# Antibody Fv design against the Mth938-like domain-containing protein from Hyphomicrobiales

Target (residues unprefixed): MSHRGSILALPSGIRAITLDNITDIDAALIDLALAEPAGLDILIIGSGAQLTPISLTHKNKLKAAGVGCETMATGAAVRTYNLLTDEGRRAGALLIAVA

Starting Fv (heavy chain H:, light chain L:, each numbered sequentially): VH: QVQLVESGGGVVQPGRSLRLSCASSGFTFSKYNMHWVRQPPGKGLEWVAFIYKDGSEKYYSDSVKGRFTISRDNSKNTVYLQMNSLRAEDTALYYCAREETPENGDFKLDYWGQGTLVTVSS VL: EIVLTQSPSSLSASVQDRVTITCRASQVINHALAWFQQKPGKAPKLLIYAASNLQSGVPSRFRGSGSGTDFTLTISSLQPEDFATYYCQQDNIYPLTFGGGTKVDIK

A model of the two together, with the target as the first chain:
Amino acid sequence: MSHRGSILALPSGIRAITLDNITDIDAALIDLALAEPAGLDILIIGSGAQLTPISLTHKNKLKAAGVGCETMATGAAVRTYNLLTDEGRRAGALLIAVA
Amino acid sequence: QVQLVESGGGVVQPGRSLRLSCASSGFTFSKYNMHWVRQPPGKGLEWVAFIYKDGSEKYYSDSVKGRFTISRDNSKNTVYLQMNSLRAEDTALYYCAREETPENGDFKLDYWGQGTLVTVSS
Amino acid sequence: EIVLTQSPSSLSASVQDRVTITCRASQVINHALAWFQQKPGKAPKLLIYAASNLQSGVPSRFRGSGSGTDFTLTISSLQPEDFATYYCQQDNIYPLTFGGGTKVDIK
Repeated sequence: MSHRGSILALPSGIRAITLDNITDIDAALIDLALAEPAGLDILIIGSGAQLTPISLTHKNKLKAAGVGCETMATGAAVRTYNLLTDEGRRAGALLIAVA
Repeated sequence: QVQLVESGGGVVQPGRSLRLSCASSGFTFSKYNMHWVRQPPGKGLEWVAFIYKDGSEKYYSDSVKGRFTISRDNSKNTVYLQMNSLRAEDTALYYCAREETPENGDFKLDYWGQGTLVTVSS
Repeated sequence: EIVLTQSPSSLSASVQDRVTITCRASQVINHALAWFQQKPGKAPKLLIYAASNLQSGVPSRFRGSGSGTDFTLTISSLQPEDFATYYCQQDNIYPLTFGGGTKVDIK
């Protein structure tokens, strides 16, 4: 996936987001993912060119809502997301752009 | 009244093992994440380990990774720290701490025990 | 790992003084910072969490502020029971880390 910007891919649709760095993720973005009408089983986080951990605030919030969370470099995140959706999982992906 | 009571500290030789326990009361233990934090005598605080409320997830500081194992028994309201291959640098007062994690994801270490002293010397 | 640098390492103050302690993080931690008070022979006591939230039972003279990388603990009117060592702690990512501490002594 070679977008010029970061994206949030959800079962309800894909949207561009204005984050350049995983540290820019805020509560509103997590709330948006958690608001999926049919629910979300897992949110894959692509942290950019290299693995960078998501903040514990966000990880804890997802876990409290019963949503799995896996963080990896964006390239791996795209591949994992595609596999999960091919398997019929209700997966989302928050993908930080690779420069 | 939230209470956390650590035990199992003592004086041991380098290379030996020791198991710490933290008994809890006054709250529903199985709903809380738990931490170990240590303080060498006269020094500052150092985070040691984390265990998720159901035991499924654990994290360690680099200084203890591979040597220490955190575990919990929710039926006994107790968190443990198995400390293997002890070194002089592990000498510290060991605290257990309860993590309060509200739904918004912000968390805090809101209750701490009194600590149990581990001294590693020959 | 995120390094927290507290300043000053120690200070002397009189009762009723305003005391300010700073904590700088080596990378952005947003609001994921707590402040603890520790008296000799006692466990740390939580004062402030999420940078600015006052823990239940803590006097309102304690105030936390800041976000991102620069944080401040302010005691608006120092009381005799406030002479202690203060630590900042980040909970943005593992490993959790603490500042080196700030000892507040009576002048």

All structures and binding outcomes here are computational predictions, not measurements.

## Y to Q at position H:52, E to Y at H:57, E to Y at H:103

In CDR-H2, H:Y52 rests against target K63, and H:E57 forms salt bridges with K59 and K63. H:E103, in CDR-H3, grazes K61. The candidate is predicted to be severely damaging and has no reliable pose. Removing acids opposite lysines is a plausible cause.

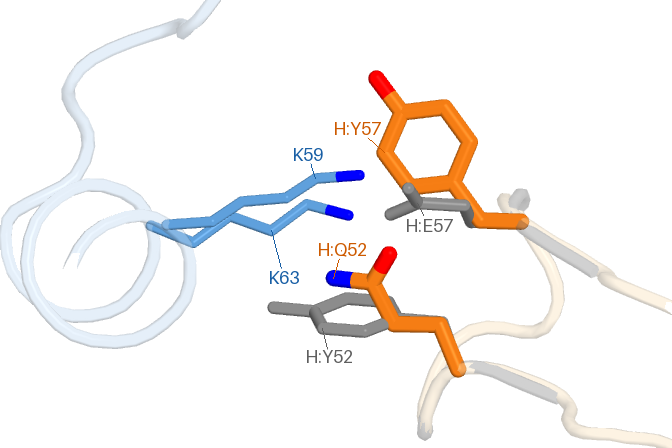
The H:52 and H:57 mutations overlaid on the parent pose near K59 and K63, with old side chains gray, new ones orange and target residues blue. Dashes in these pictures mark polar contacts in a single prediction; only those that persist from model to model count as bonds in the text.

## E to I at position H:103, D to Y at L:91, I to V at L:93

H:E103 brushes K61, while in CDR-L3, L:D91 brushes target L56 and L:I93 lies against P53. This combination is computed to be highly unfavorable. Without a dependable pose, no single mutation can be blamed.

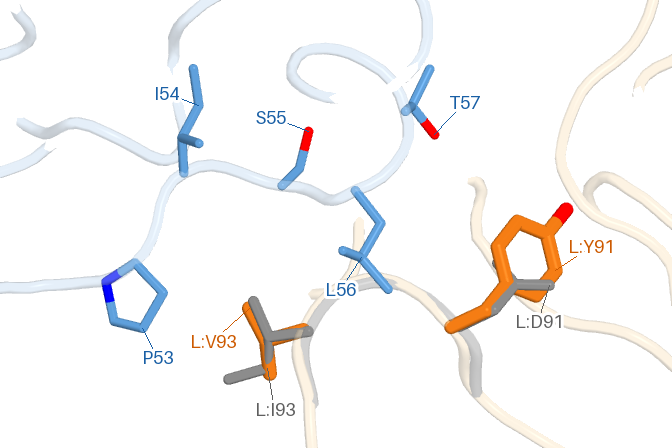
The L:91 and L:93 mutations overlaid on the parent pose, beside target P53 through T57.

## H to S at position L:31, Y to T at L:94, L to W at L:96

L:H31, in CDR-L1, has no consistent target contact. L:Y94 leans on L56, which L:L96 only skims. The set is predicted to be very damaging, and its placement is uncertain. Shrinking one neighbor of L56 while enlarging another may spoil the fit.

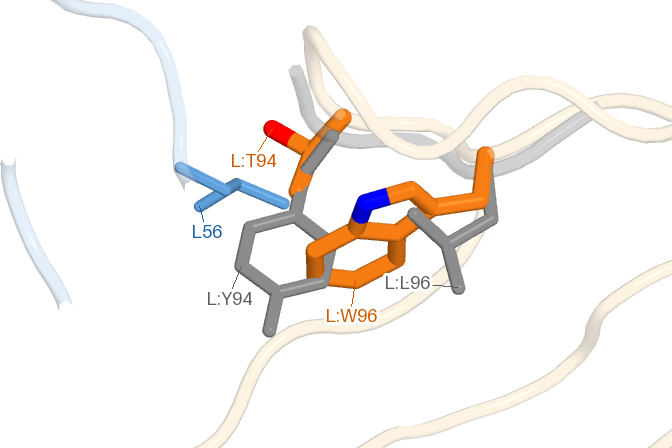
The L:94 and L:96 mutations overlaid on the parent pose around target L56.

## E to F at position H:57, H to Y at L:31, Y to N at L:94

H:E57 pairs with K59 and K63, L:Y94 covers L56, and L:H31 lacks a steady partner. The result is computed to be strongly unfavorable, with no credible pose. Losing both charge pairing and aromatic packing could account for it.

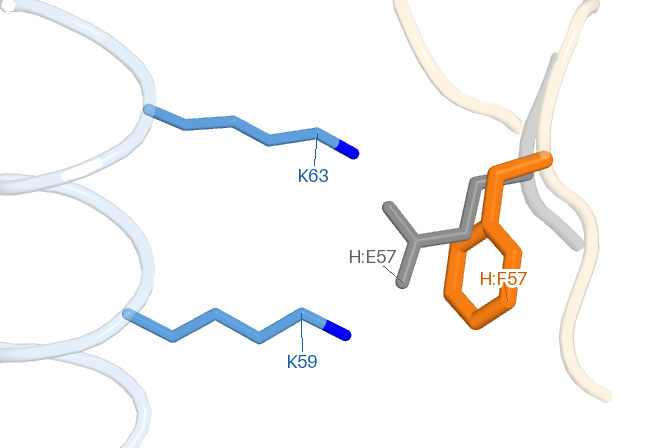
E to F at position H:57 overlaid on the parent pose, facing K59 and K63.

## T to S at position H:101

H:T101, in CDR-H3, sits against N60 on the target helix. Although it removes only a methyl group, the mutation is predicted to be severely damaging. No trustworthy pose emerges. The methyl may support packing or loop shape in this parent sequence.

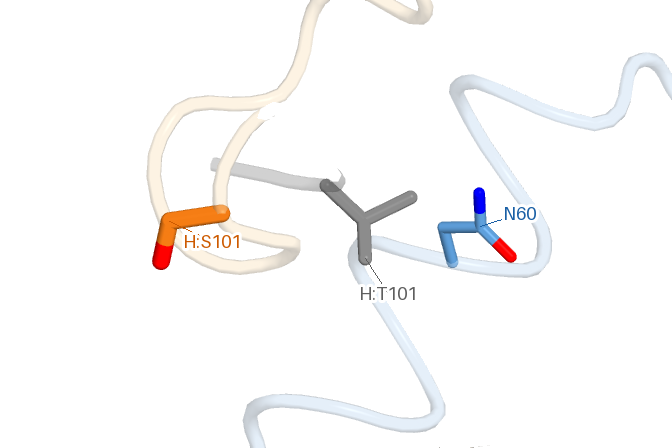
T to S at position H:101, with target N60.

## N to S at position L:92

L:N92 contacts S55 in a target loop and hydrogen bonds to L56, backbone to backbone. Serine is computed to be very unfavorable, leaving the binding mode unresolved. Since serine has the same backbone groups, the asparagine side chain probably helps seat the loop.

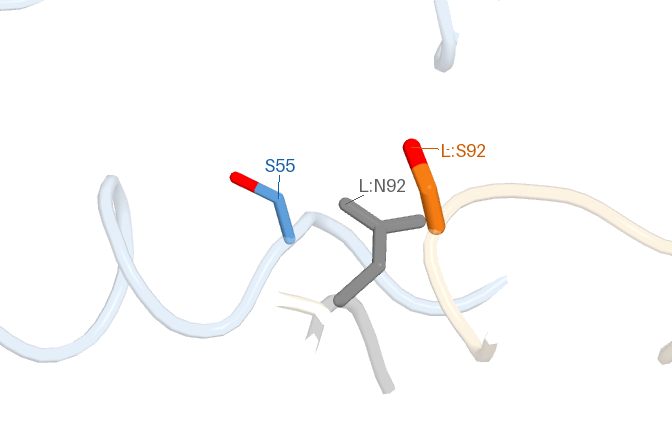
N to S at position L:92, with target S55.

## Y to F at position H:52, N to D at L:30, I to G at L:93

H:Y52 meets K63, L:N30 in CDR-L1 hydrogen bonds to the T23 backbone, and L:I93 meets P53. Together the mutations are predicted to be heavily damaging. No pose is convincing, but aspartate lacks the amide donor and glycine offers proline no side chain, so either could contribute.

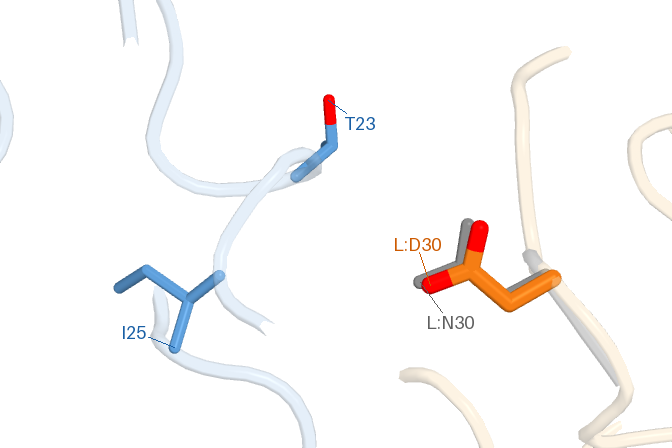
N to D at position L:30 overlaid on the parent pose, near T23 and I25.

## E to D at position H:103, F to I at H:107, I to L at L:93

H:E103 grazes K61, H:F107 in CDR-H3 presses on L56, and L:I93 presses on P53. This candidate is predicted to be advantageous and becomes the parent sequence.

H:D103 lightly touches K61 and A64, while H:I107 and L:L93 retain their predecessors' partners. The L:N30 hydrogen bond to T23 disappears. Each mutation preserves acidic or hydrophobic character, so a better fit of shapes is plausible, though none can be credited separately.

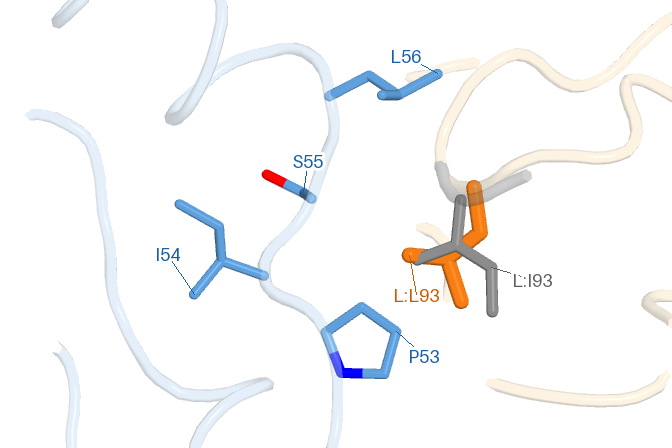
I to L at position L:93, beside target P53 through L56.

## Y to R at position H:59, L to N at L:93, Y to F at L:94

H:Y59, in CDR-H2, hydrogen bonds to target K59. L:L93 and L:Y94 cover P53 and L56, respectively. The trio is computed to be sharply unfavorable and cannot be placed with confidence. Arginine may repel the lysine, and asparagine may suit the nonpolar proline poorly.

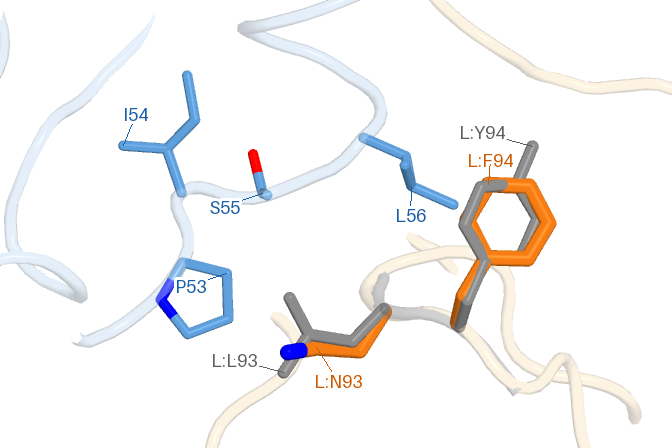
The L:93 and L:94 mutations overlaid on the parent pose, along target P53 through L56.

## Y to K at position H:52

H:Y52 lies along K63. Lysine is predicted to be damaging here. It keeps that packing but brings two positive charges close together, which likely explains the decline.

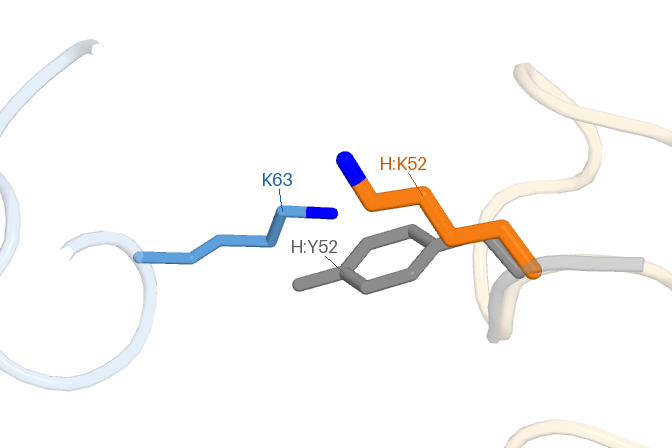
Y to K at position H:52, next to K63.

## Y to K at position L:94

The L:Y94 ring rests on L56. Its replacement is computed to be unfavorable. L:K94 scarcely reaches L56, and the salt bridge between H:E57 and K59 is lost. A flexible, charged side chain seems a poor cover for this leucine.

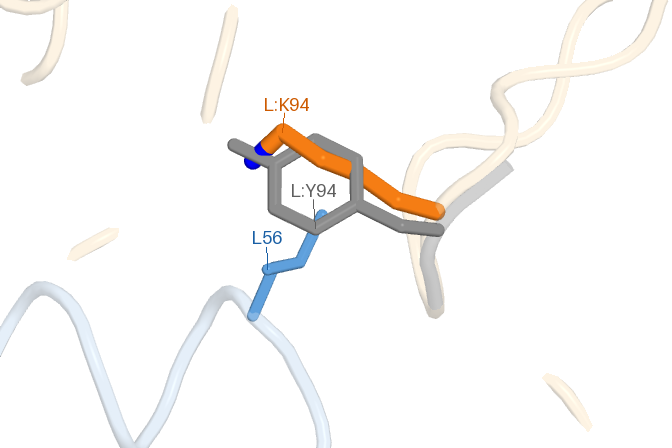
Y to K at position L:94, near target L56.

## G to Y at position H:105

H:G105, in CDR-H3, hydrogen bonds to N60 through its backbone. This candidate is predicted to be damaging.

Tyrosine keeps that bond and packs against N60, K61 and A64, while H:D106 gains a hydrogen bond to T57. However, H:T101 comes off N60 and H:I107 off L56. The added bulk apparently shifts the loop at the expense of established contacts.

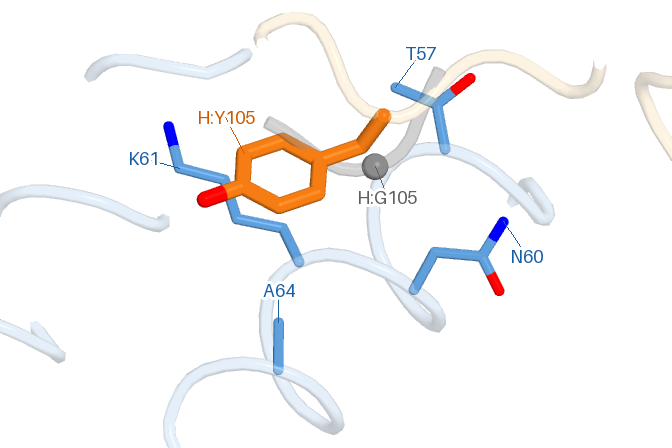
G to Y at position H:105, among T57, N60, K61 and A64.

## D to T at position L:91

L:D91 makes only glancing contact with L56. Threonine is computed to be favorable and is carried into the parent sequence.

L:T91 is still marginal to L56, but neighboring L:N92 gains a hydrogen bond to S55. The benefit may be indirect, through a better-seated CDR-L3 or the removal of a charge near a hydrophobic residue.

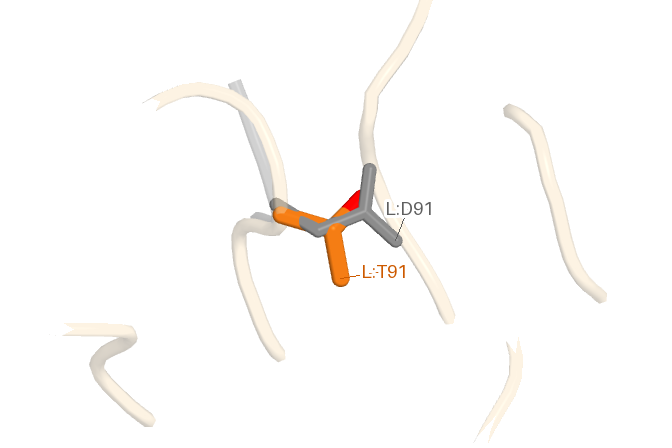
D to T at position L:91, with no target residue near enough to draw.

## Y to W at position H:52, G to T at H:105, N to Q at L:30

H:Y52 contacts K63, the H:G105 backbone bonds to N60, and L:N30 now only skims T23. The combination is predicted to be severely damaging.

H:W52 stays on K63, H:S56 gains a hydrogen bond to K63, and L:Q30 bonds to the T23 backbone. H:T105 packs against T57 and K61 but forfeits the N60 bond. H:T101 also leaves N60, and L:N92 loses its hydrogen bond to S55. Displacement of CDR-H3 is again a suspect, though not isolated here.

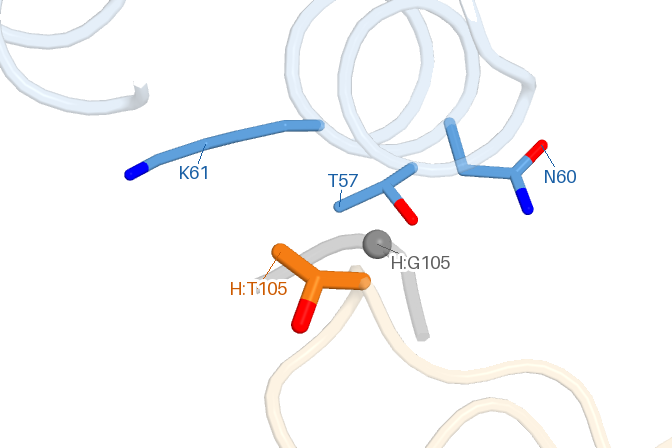
G to T at position H:105, with T57, N60 and K61.

## N to Y at position L:30

L:N30 is in slight contact with T23. The mutation is computed to be unfavorable, even though tyrosine packs against T23 and hydrogen bonds to its backbone. These contacts do not explain the result.

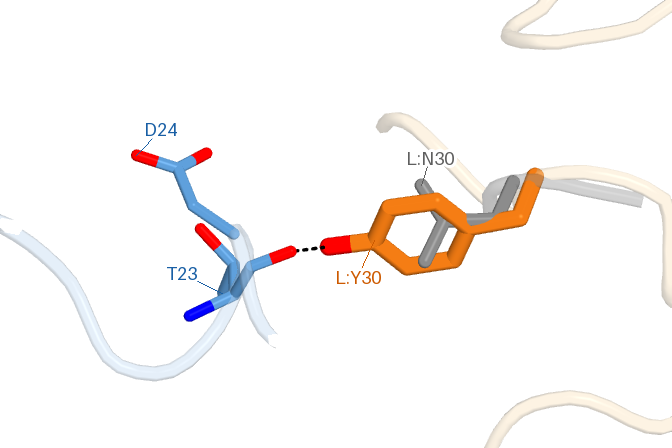
N to Y at position L:30, beside T23 and D24.

## N to W at position H:104

H:N104, in CDR-H3, brushes T57 and K61. Tryptophan is predicted to be damaging. Its contacts are equally faint, so the large ring may be left exposed with little to pack against.

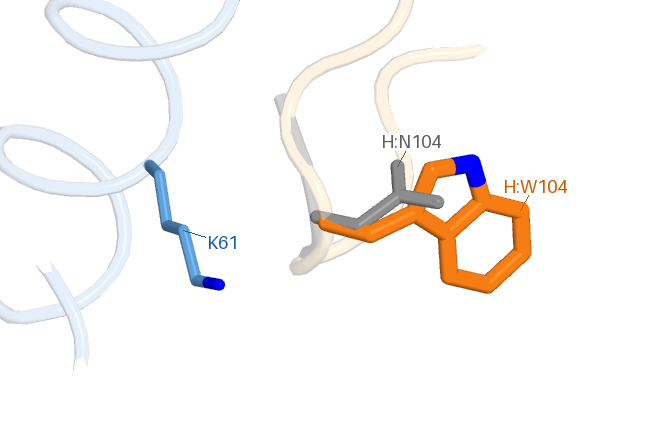
N to W at position H:104, near K61.

## Y to E at position H:52, T to L at H:101, N to S at H:104

H:Y52 rests on K63 and H:T101 on N60, while H:N104 skims T57 and K61. The candidate is predicted to be tolerated, with essentially no change, and the parent sequence stays.

H:E52 keeps the packing and adds a salt bridge to K63, and H:D106 hydrogen bonds to T57. H:L101 has no stable contact, and H:S104 remains peripheral. Gains and losses may cancel.

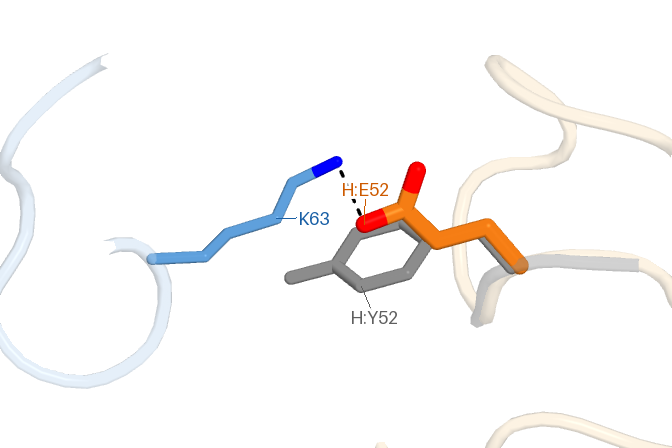
Y to E at position H:52, facing K63.

## Final design and what the predictions favor

The best design carries E to D at position H:103, F to I at H:107, D to T at L:91 and I to L at L:93. Its predicted binding is much better than that of the starting Fv, with moderate confidence in the interface.

Final sequence: VH: QVQLVESGGGVVQPGRSLRLSCASSGFTFSKYNMHWVRQPPGKGLEWVAFIYKDGSEKYYSDSVKGRFTISRDNSKNTVYLQMNSLRAEDTALYYCAREETPDNGDIKLDYWGQGTLVTVSS VL: EIVLTQSPSSLSASVQDRVTITCRASQVINHALAWFQQKPGKAPKLLIYAASNLQSGVPSRFRGSGSGTDFTLTISSLQPEDFATYYCQQTNLYPLTFGGGTKVDIK

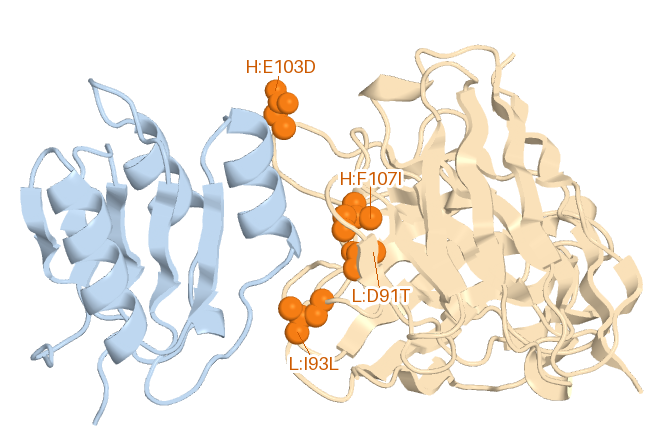
The final complex, with the target pale blue, the binder pale orange and mutated side chains as orange spheres.

Around target P53 and L56, the predictions favor hydrophobic cover from L:L93, H:I107 and L:Y94. Between those target residues, S55 suits asparagine at L:92, supported by small, neutral threonine at L:91.

Target K59 and K63 favor acidic or hydrogen-bonding partners, supplied by H:E57 and H:Y59, with H:Y52 adding packing. N60 favors glycine at H:105 and threonine at H:101, although leucine at H:101 is tolerated in one combination.

The predictions argue against lysine at H:52 or L:94, serine at H:101 or L:92, and large aromatics at H:104, H:105 or L:30. Added contacts at the edge of the site do not by themselves improve predicted binding, particularly when existing contacts with L56 and N60 are lost.